Target, the thiamine biosynthesis protein ThiS: MHVELNGERVETDAATLADLLESRGFGGKVVATAVNGDFVPVGLRAGTALKDGDRIEVLAPMQGG

Starting antibody Fv: VH: QVQLQQSGTELKKPGASVKISCKATGYIFTSRQIEWIKQRPGHGLEWIGEIFPRNGNTNYNENFKGKATFTANTSSNTVYMQLSSLTSEDSAVYYCARIDIKQLFFYWGQGTLVTVSA VL: DIVMTQSQKFMSTSVGDRVSVTCKASQNIDIYLAWYQEKPGQSPKTLIYSATNRYSGVPDRFTGSASGTDFTLTITNVQSEDLAEYFCQQMYDLPFTFGGGTKLEIK

A model of the two together, with the target as the first chain:
Amino acid sequence: MHVELNGERVETDAATLADLLESRGFGGKVVATAVNGDFVPVGLRAGTALKDGDRIEVLAPMQGG
Amino acid sequence: QVQLQQSGTELKKPGASVKISCKATGYIFTSRQIEWIKQRPGHGLEWIGEIFPRNGNTNYNENFKGKATFTANTSSNTVYMQLSSLTSEDSAVYYCARIDIKQLFFYWGQGTLVTVSA
Amino acid sequence: DIVMTQSQKFMSTSVGDRVSVTCKASQNIDIYLAWYQEKPGQSPKTLIYSATNRYSGVPDRFTGSASGTDFTLTITNVQSEDLAEYFCQQMYDLPFTFGGGTKLEIK
Repeated sequence: MHVELNGERVETDAATLADLLESRGFGGKVVATAVNGDFVPVGLRAGTALKDGDRIEVLAPMQGG
Repeated sequence: QVQLQQSGTELKKPGASVKISCKATGYIFTSRQIEWIKQRPGHGLEWIGEIFPRNGNTNYNENFKGKATFTANTSSNTVYMQLSSLTSEDSAVYYCARIDIKQLFFYWGQGTLVTVSA
Repeated sequence: DIVMTQSQKFMSTSVGDRVSVTCKASQNIDIYLAWYQEKPGQSPKTLIYSATNRYSGVPDRFTGSASGTDFTLTITNVQSEDLAEYFCQQMYDLPFTFGGGTKLEIK
């Protein structure tokens, strides 16, 4: 299937948001995620199924002071 | 800048209903969900649920199913929470909030006091 | 549900002191925690996001730290305007949950 990851078209066979993050090198990284604008907490990522055409945001939290 | 402006104080009798509004400015209204939070002395803060203005989808905390109902009006950039069958336990300050997904915090509305008394 | 525990409901301090407000999560939540300040008659204001990052405009005498599931908000050089209630919030999982709050009094 194809999804849009941070504005880039990506082909993936990942079934869930958690699987996509692992396959794209975000496994174990501290990030914030949204699917089609909807915030997805870490605890829901494994249960969030992906579908063709989903728009996925993966954001590193801002560092500031 | 993100701002959430809520409707004013409500005084209600038991058994009535109330509808609280939350108008969002400073961002694209349909781009993020709006959260609702109850603050009651002695109970702390409780997440009531959220509405996704893009499609009208909602998530409710199980404890508030049947009590709270969310709606959105995208032409006025406003979400609403209706509380039904009011009791004294519904007396609280109610906040709407918007999550900042990049930094992971809530932008808070100013709060709406609801008082339920005979 | 993830329980956020602030074991101290009240703390009393003096201007110029150092105080630490603690918050314990019932499970690992990584850095998905924010600290808020709530003054009487005002809505909550963000102090710390992502467990350790100071929000814009917040004085550097406020710092957040984390060790495992233990989170700490430290206020150095306490000022009279720091009279407020302080609470933590997790955004790791639904339902979102909050600490019970710590009221800081300035004597």

The site combines strand residues Ala32, Ala34, Glu57 and Leu59, a helical stretch from Val42 to Arg45, and loops that include Val30, Val31, Asn36 to Phe39, Pro41, Pro61 and Met62. All structures and outcomes here are model predictions, not experimental findings.

HC and LC mark the antibody's heavy and light chains, each numbered sequentially, and residues without either label belong to the target. Each step edits the template, meaning the best design so far, and is compared with it.

Problem 1. LC Tyr92, in CDR-L3, rests against Val42 and forms backbone-to-backbone hydrogen bonds with Val42 and Gly43. Would LC Y92S make predicted binding worse or better?

Solution. Neither. Serine gives up the side-chain contact but keeps the hydrogen bonds, which suggests that the main chain matters most here. The template stays.

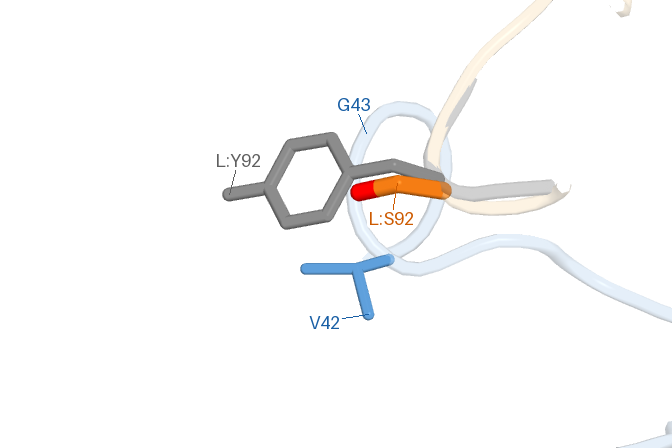
LC Y92S beside Val42 and Gly43, with the old side chain gray, the new one orange and target residues blue. Each close-up shows one of several predicted models, with close polar atoms joined by dashes; the text counts only contacts that most of the models share.

Problem 2. LC Phe96, in CDR-L3, lies against Phe39 and Pro41. Could LC F96W weaken the modelled interaction?

Solution. Unlikely; it should stay similar. Tryptophan meets the same partners, while LC Leu94 loses touch with Pro41. The larger ring seems to fit without adding anything, and is not kept.

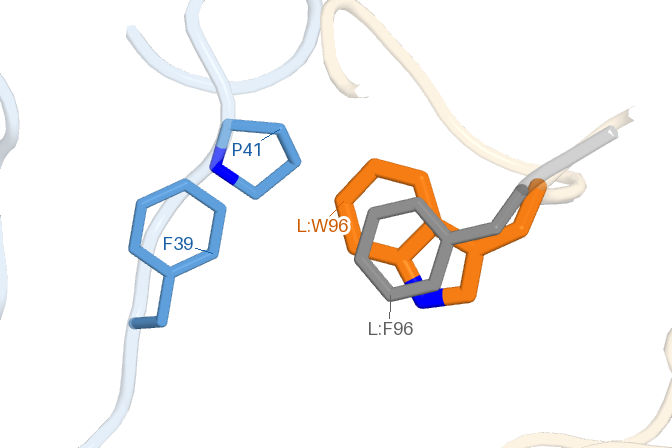
LC F96W with Phe39 and Pro41.

Problem 3. LC Tyr32, in CDR-L1, contacts Val30, Val31 and Val42 and hydrogen-bonds to the Val31 backbone. Is predicted binding lower or higher after LC Y32G?

Solution. Lower. Glycine makes no lasting contact, and the antibody adopts a different pose. The side chain probably helps seat the binder against these valines, so the edit is dropped.

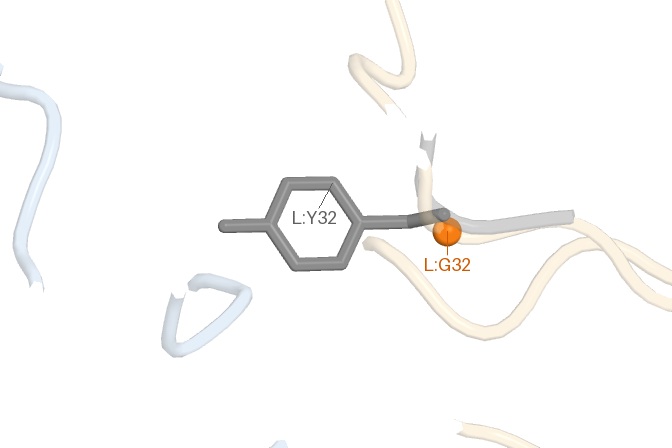
LC Y32G, with the template overlaid on the variant's pose and no target residue near enough to draw.

Problem 4. HC Arg54, in CDR-H2, forms a salt bridge with Asp38, touches Asn36 and hydrogen-bonds to its backbone. Is HC R54N predicted to bind better, worse or the same?

Solution. About the same. The shorter, neutral asparagine only grazes both residues, so these polar links apparently contribute little, perhaps because water competes for them. The template stands.

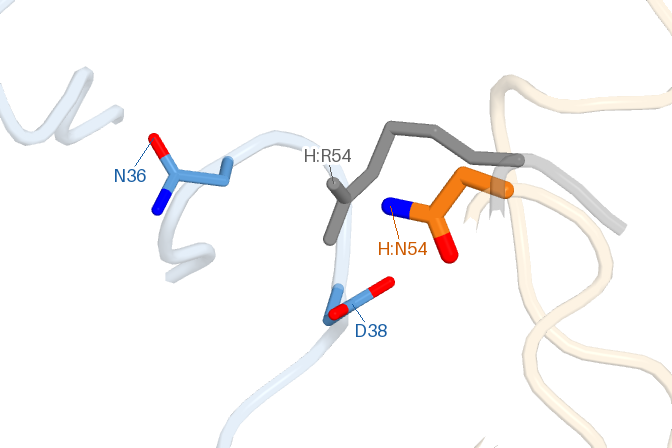
HC R54N with Asn36 and Asp38.

Problem 5. HC Lys102, in CDR-H3, only brushes Leu59, Ala60, Pro61 and Met62. Would HC K102R worsen or improve predicted binding?

Solution. Improve it. Arginine settles against Met62, and LC Asn53 gains a hydrogen bond to the Gly64 backbone. The charge is unchanged, so the longer reach and broad, flat guanidinium group probably account for the gain. This variant becomes the template.

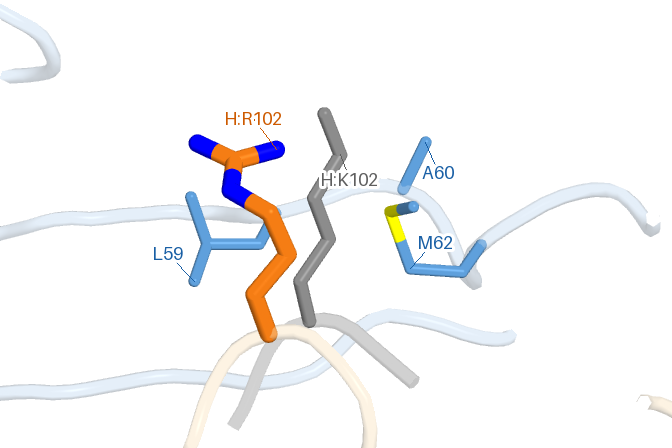
HC K102R with Leu59, Ala60 and Met62.

Problem 6. LC Asp93, in CDR-L3, sits against Gly43. Could LC D93L weaken the modelled interaction?

Solution. Yes, it likely weakens it greatly. Leucine still touches Gly43, so the contacts do not explain the drop. A small, negatively charged residue may suit this helical stretch better than a hydrophobic one. Aspartate stays.

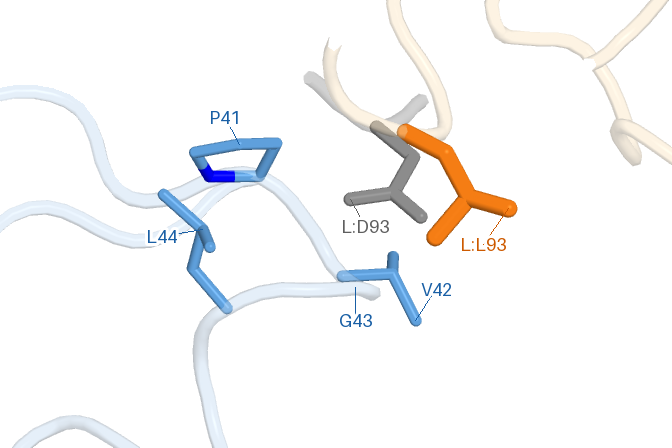
LC D93L with Pro41, Val42, Gly43 and Leu44.

Problem 7. With LC Asp93 against Gly43 in the template, is predicted binding lower or higher after LC D93F?

Solution. Much lower. Phenylalanine reaches Leu44 as well as Gly43, but touching more of the target does not help. Like leucine, it adds bulk and removes the charge, and either could be responsible. The edit is discarded.

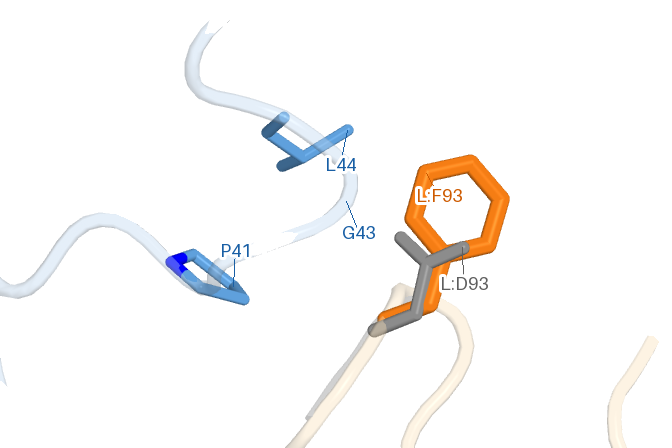
LC D93F with Pro41, Gly43 and Leu44.

Problem 8. LC Leu94, in CDR-L3, nestles against Pro41 and Leu44. Is LC L94F expected to bind better, worse or the same?

Solution. Far worse. The ring keeps both partners, but hydrogen bonds vanish elsewhere: from HC Gln33 to the Phe39 backbone, and from LC Asn53 to the Met62 and Gly64 backbones. The extra bulk may nudge the whole interface out of alignment. Leucine is retained.

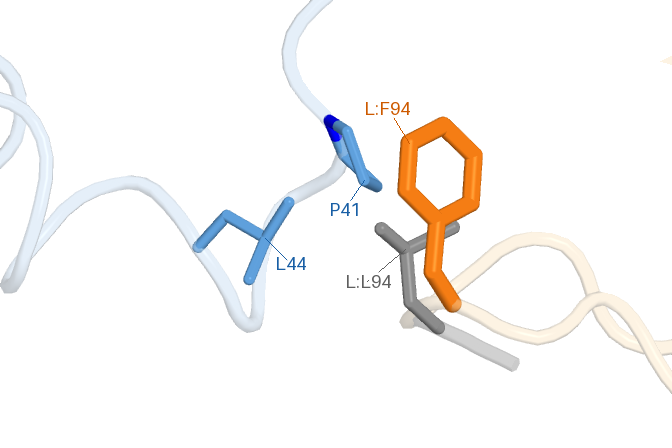
LC L94F with Pro41 and Leu44.

Problem 9. LC Tyr49, a framework residue, leans on Met62. Would LC Y49R make predicted binding worse or better?

Solution. Neither. Arginine hydrogen-bonds to the Met62 backbone, while LC Asn53 loses its bond to Gly64 and HC Arg54 stops resting on Asn36. The changes may roughly cancel, and the template stays.

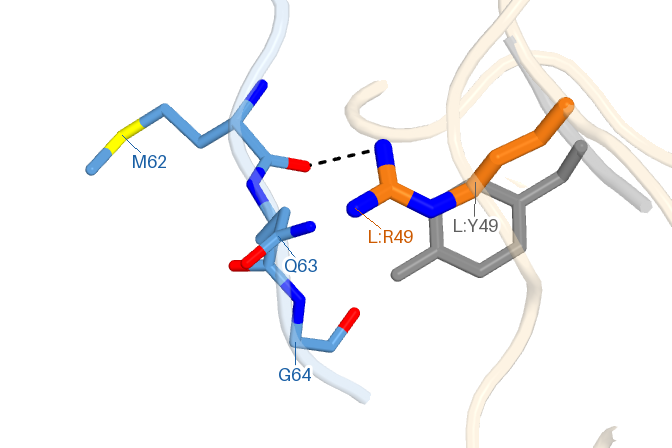
LC Y49R with Met62, Gln63 and Gly64.

Problem 10. LC Ile31, in CDR-L1, touches Val30 and Pro61. Could LC I31M weaken the modelled interaction?

Solution. Unlikely; it should hold about level. Methionine keeps only Val30, LC Asn53 loses its bonds to Met62 and Gly64, and HC Arg54 slips off Asn36. Those contacts therefore look dispensable, which also makes the LC Asn53 losses a doubtful explanation for step 8. The edit is not kept.

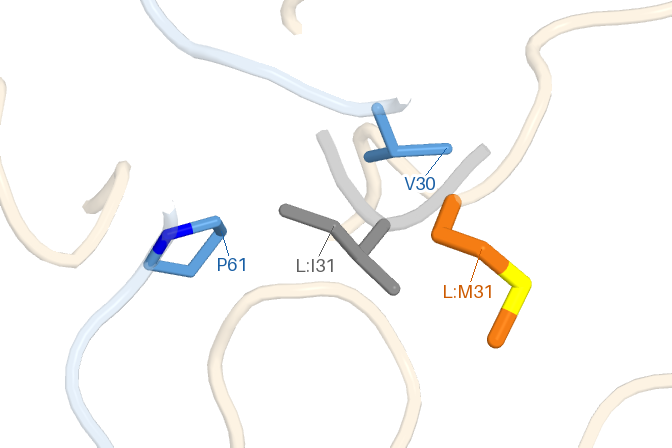
LC I31M with Val30 and Pro61.

Problem 11. LC Asp93 still contacts Gly43. Is predicted binding lower or higher after LC D93H?

Solution. Lower, though by less than with leucine or phenylalanine. Histidine touches Gly43 and Leu44, and HC Arg54 loses its packing against Asn36. Polarity may soften the penalty, but every replacement tried is larger than aspartate and lacks its negative charge, so the two effects cannot be separated. The template is unchanged.

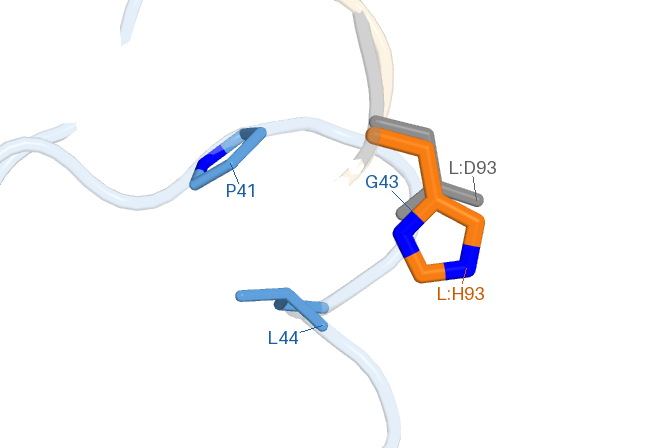
LC D93H with Pro41, Gly43 and Leu44.

Problem 12. In the current template, LC Tyr32 lies against Val31 and Val42 and hydrogen-bonds to the Val31 backbone. Is LC Y32F predicted to bind better, worse or the same?

Solution. Better. Phenylalanine gives up the hydrogen bond and rests on Ala32 and Val42. Together with step 3, this suggests that the ring is what counts, and that without a hydroxyl it sits more comfortably on this nonpolar patch. This variant becomes the template.

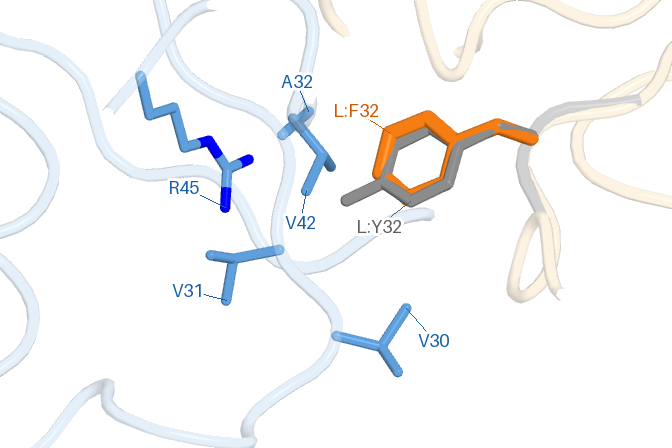
LC Y32F with Val30, Val31, Ala32, Val42 and Arg45.

Problem 13. HC Asp100, in CDR-H3, has no consistent contact with the target. Would HC D100K worsen or improve predicted binding?

Solution. Neither. Lysine also stays clear of the target, which is probably why reversing the charge matters so little. The edit is not adopted.

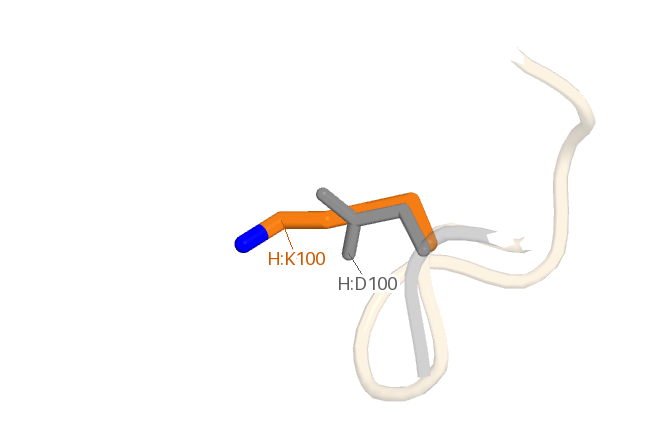
HC D100K, with no target residue near enough to draw.

Problem 14. HC Phe52, in CDR-H2, lies against Asp38. Could HC F52K weaken the modelled interaction?

Solution. Unlikely; it should remain similar. Lysine touches Asp38 without forming a salt bridge, and LC Tyr49 picks up a contact with Met62. An aromatic ring seems unnecessary here, and another positive charge brings no evident benefit. The template stays.

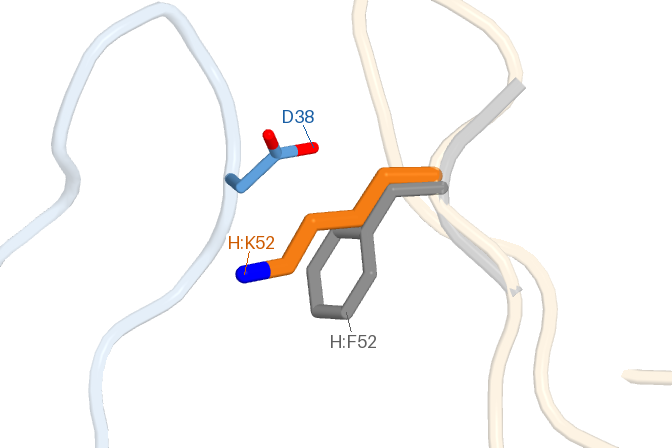
HC F52K with Asp38.

Problem 15. LC Asp30, in CDR-L1, touches Val30. Is predicted binding lower or higher after LC D30E?

Solution. Neither; it is essentially the same. Glutamate keeps the charge and the contact, and its extra length apparently finds no new partner. It is not carried forward.

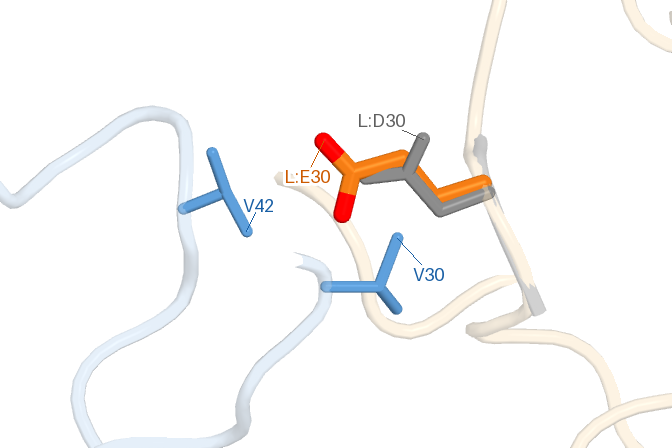
LC D30E with Val30 and Val42.

Problem 16. HC Ile99, in CDR-H3, presses against Phe39. Is HC I99V expected to bind better, worse or the same?

Solution. About the same. Valine still reaches Phe39, so a slightly smaller branched side chain appears sufficient. The template keeps isoleucine.

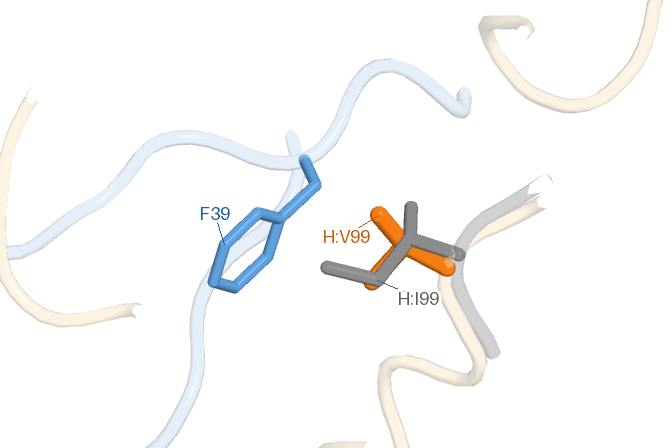
HC I99V with Phe39.

Problem 17. HC Phe52 remains against Asp38. Would HC F52H make predicted binding worse or better?

Solution. Neither. Histidine touches Asp38 and hydrogen-bonds to it, but HC Arg54 loses its salt bridge to that residue. One polar link seems to replace another, and the template stands.

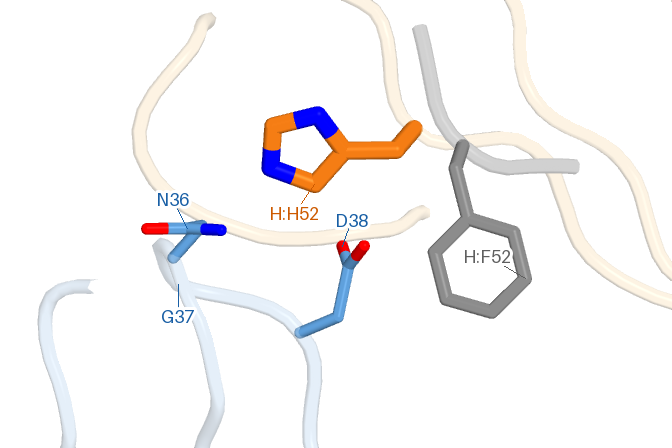
HC F52H with Asn36, Gly37 and Asp38.

The best design carries HC K102R and LC Y32F. It is predicted to bind far better than the starting antibody, and its interface is modelled with confidence.

Final design: VH: QVQLQQSGTELKKPGASVKISCKATGYIFTSRQIEWIKQRPGHGLEWIGEIFPRNGNTNYNENFKGKATFTANTSSNTVYMQLSSLTSEDSAVYYCARIDIRQLFFYWGQGTLVTVSA VL: DIVMTQSQKFMSTSVGDRVSVTCKASQNIDIFLAWYQEKPGQSPKTLIYSATNRYSGVPDRFTGSASGTDFTLTITNVQSEDLAEYFCQQMYDLPFTFGGGTKLEIK

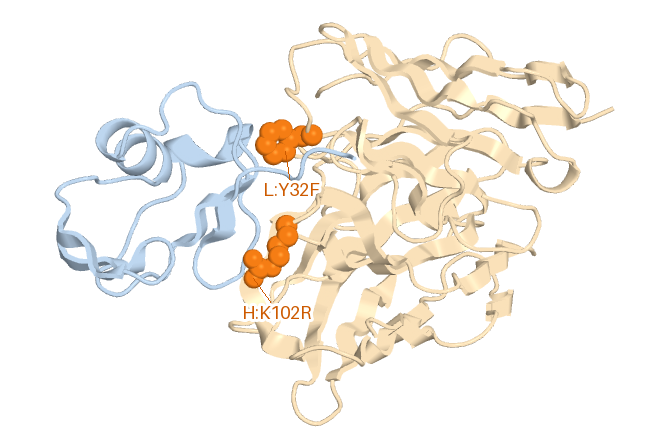
The final complex, with the target pale blue, the binder pale orange and the side chains that differ from the start as orange spheres.

The predictions favor a largely nonpolar interface centered on Phe39, which is surrounded by HC Gln33, Ile99, Ile101 and Leu104 and LC Met91 and Phe96. Of these, only HC Ile99 and LC Phe96 are varied, and each tolerates a similar hydrophobic side chain. LC 32 does best with a plain aromatic ring against Ala32 and Val42. HC 102 prefers arginine to lysine, and in the final model that arginine lies against Leu59.

From Pro41 to Leu44, the predictions favor a closely fitted CDR-L3, with backbone hydrogen bonds from LC 92, aspartate at LC 93 and leucine at LC 94. HC 52, 54 and 100 and LC 30, 31 and 49 accept the replacements tried with little predicted change. The edits to avoid are stripping the side chain from LC 32, replacing LC Asp93 with a larger uncharged residue, and enlarging LC Leu94 to phenylalanine.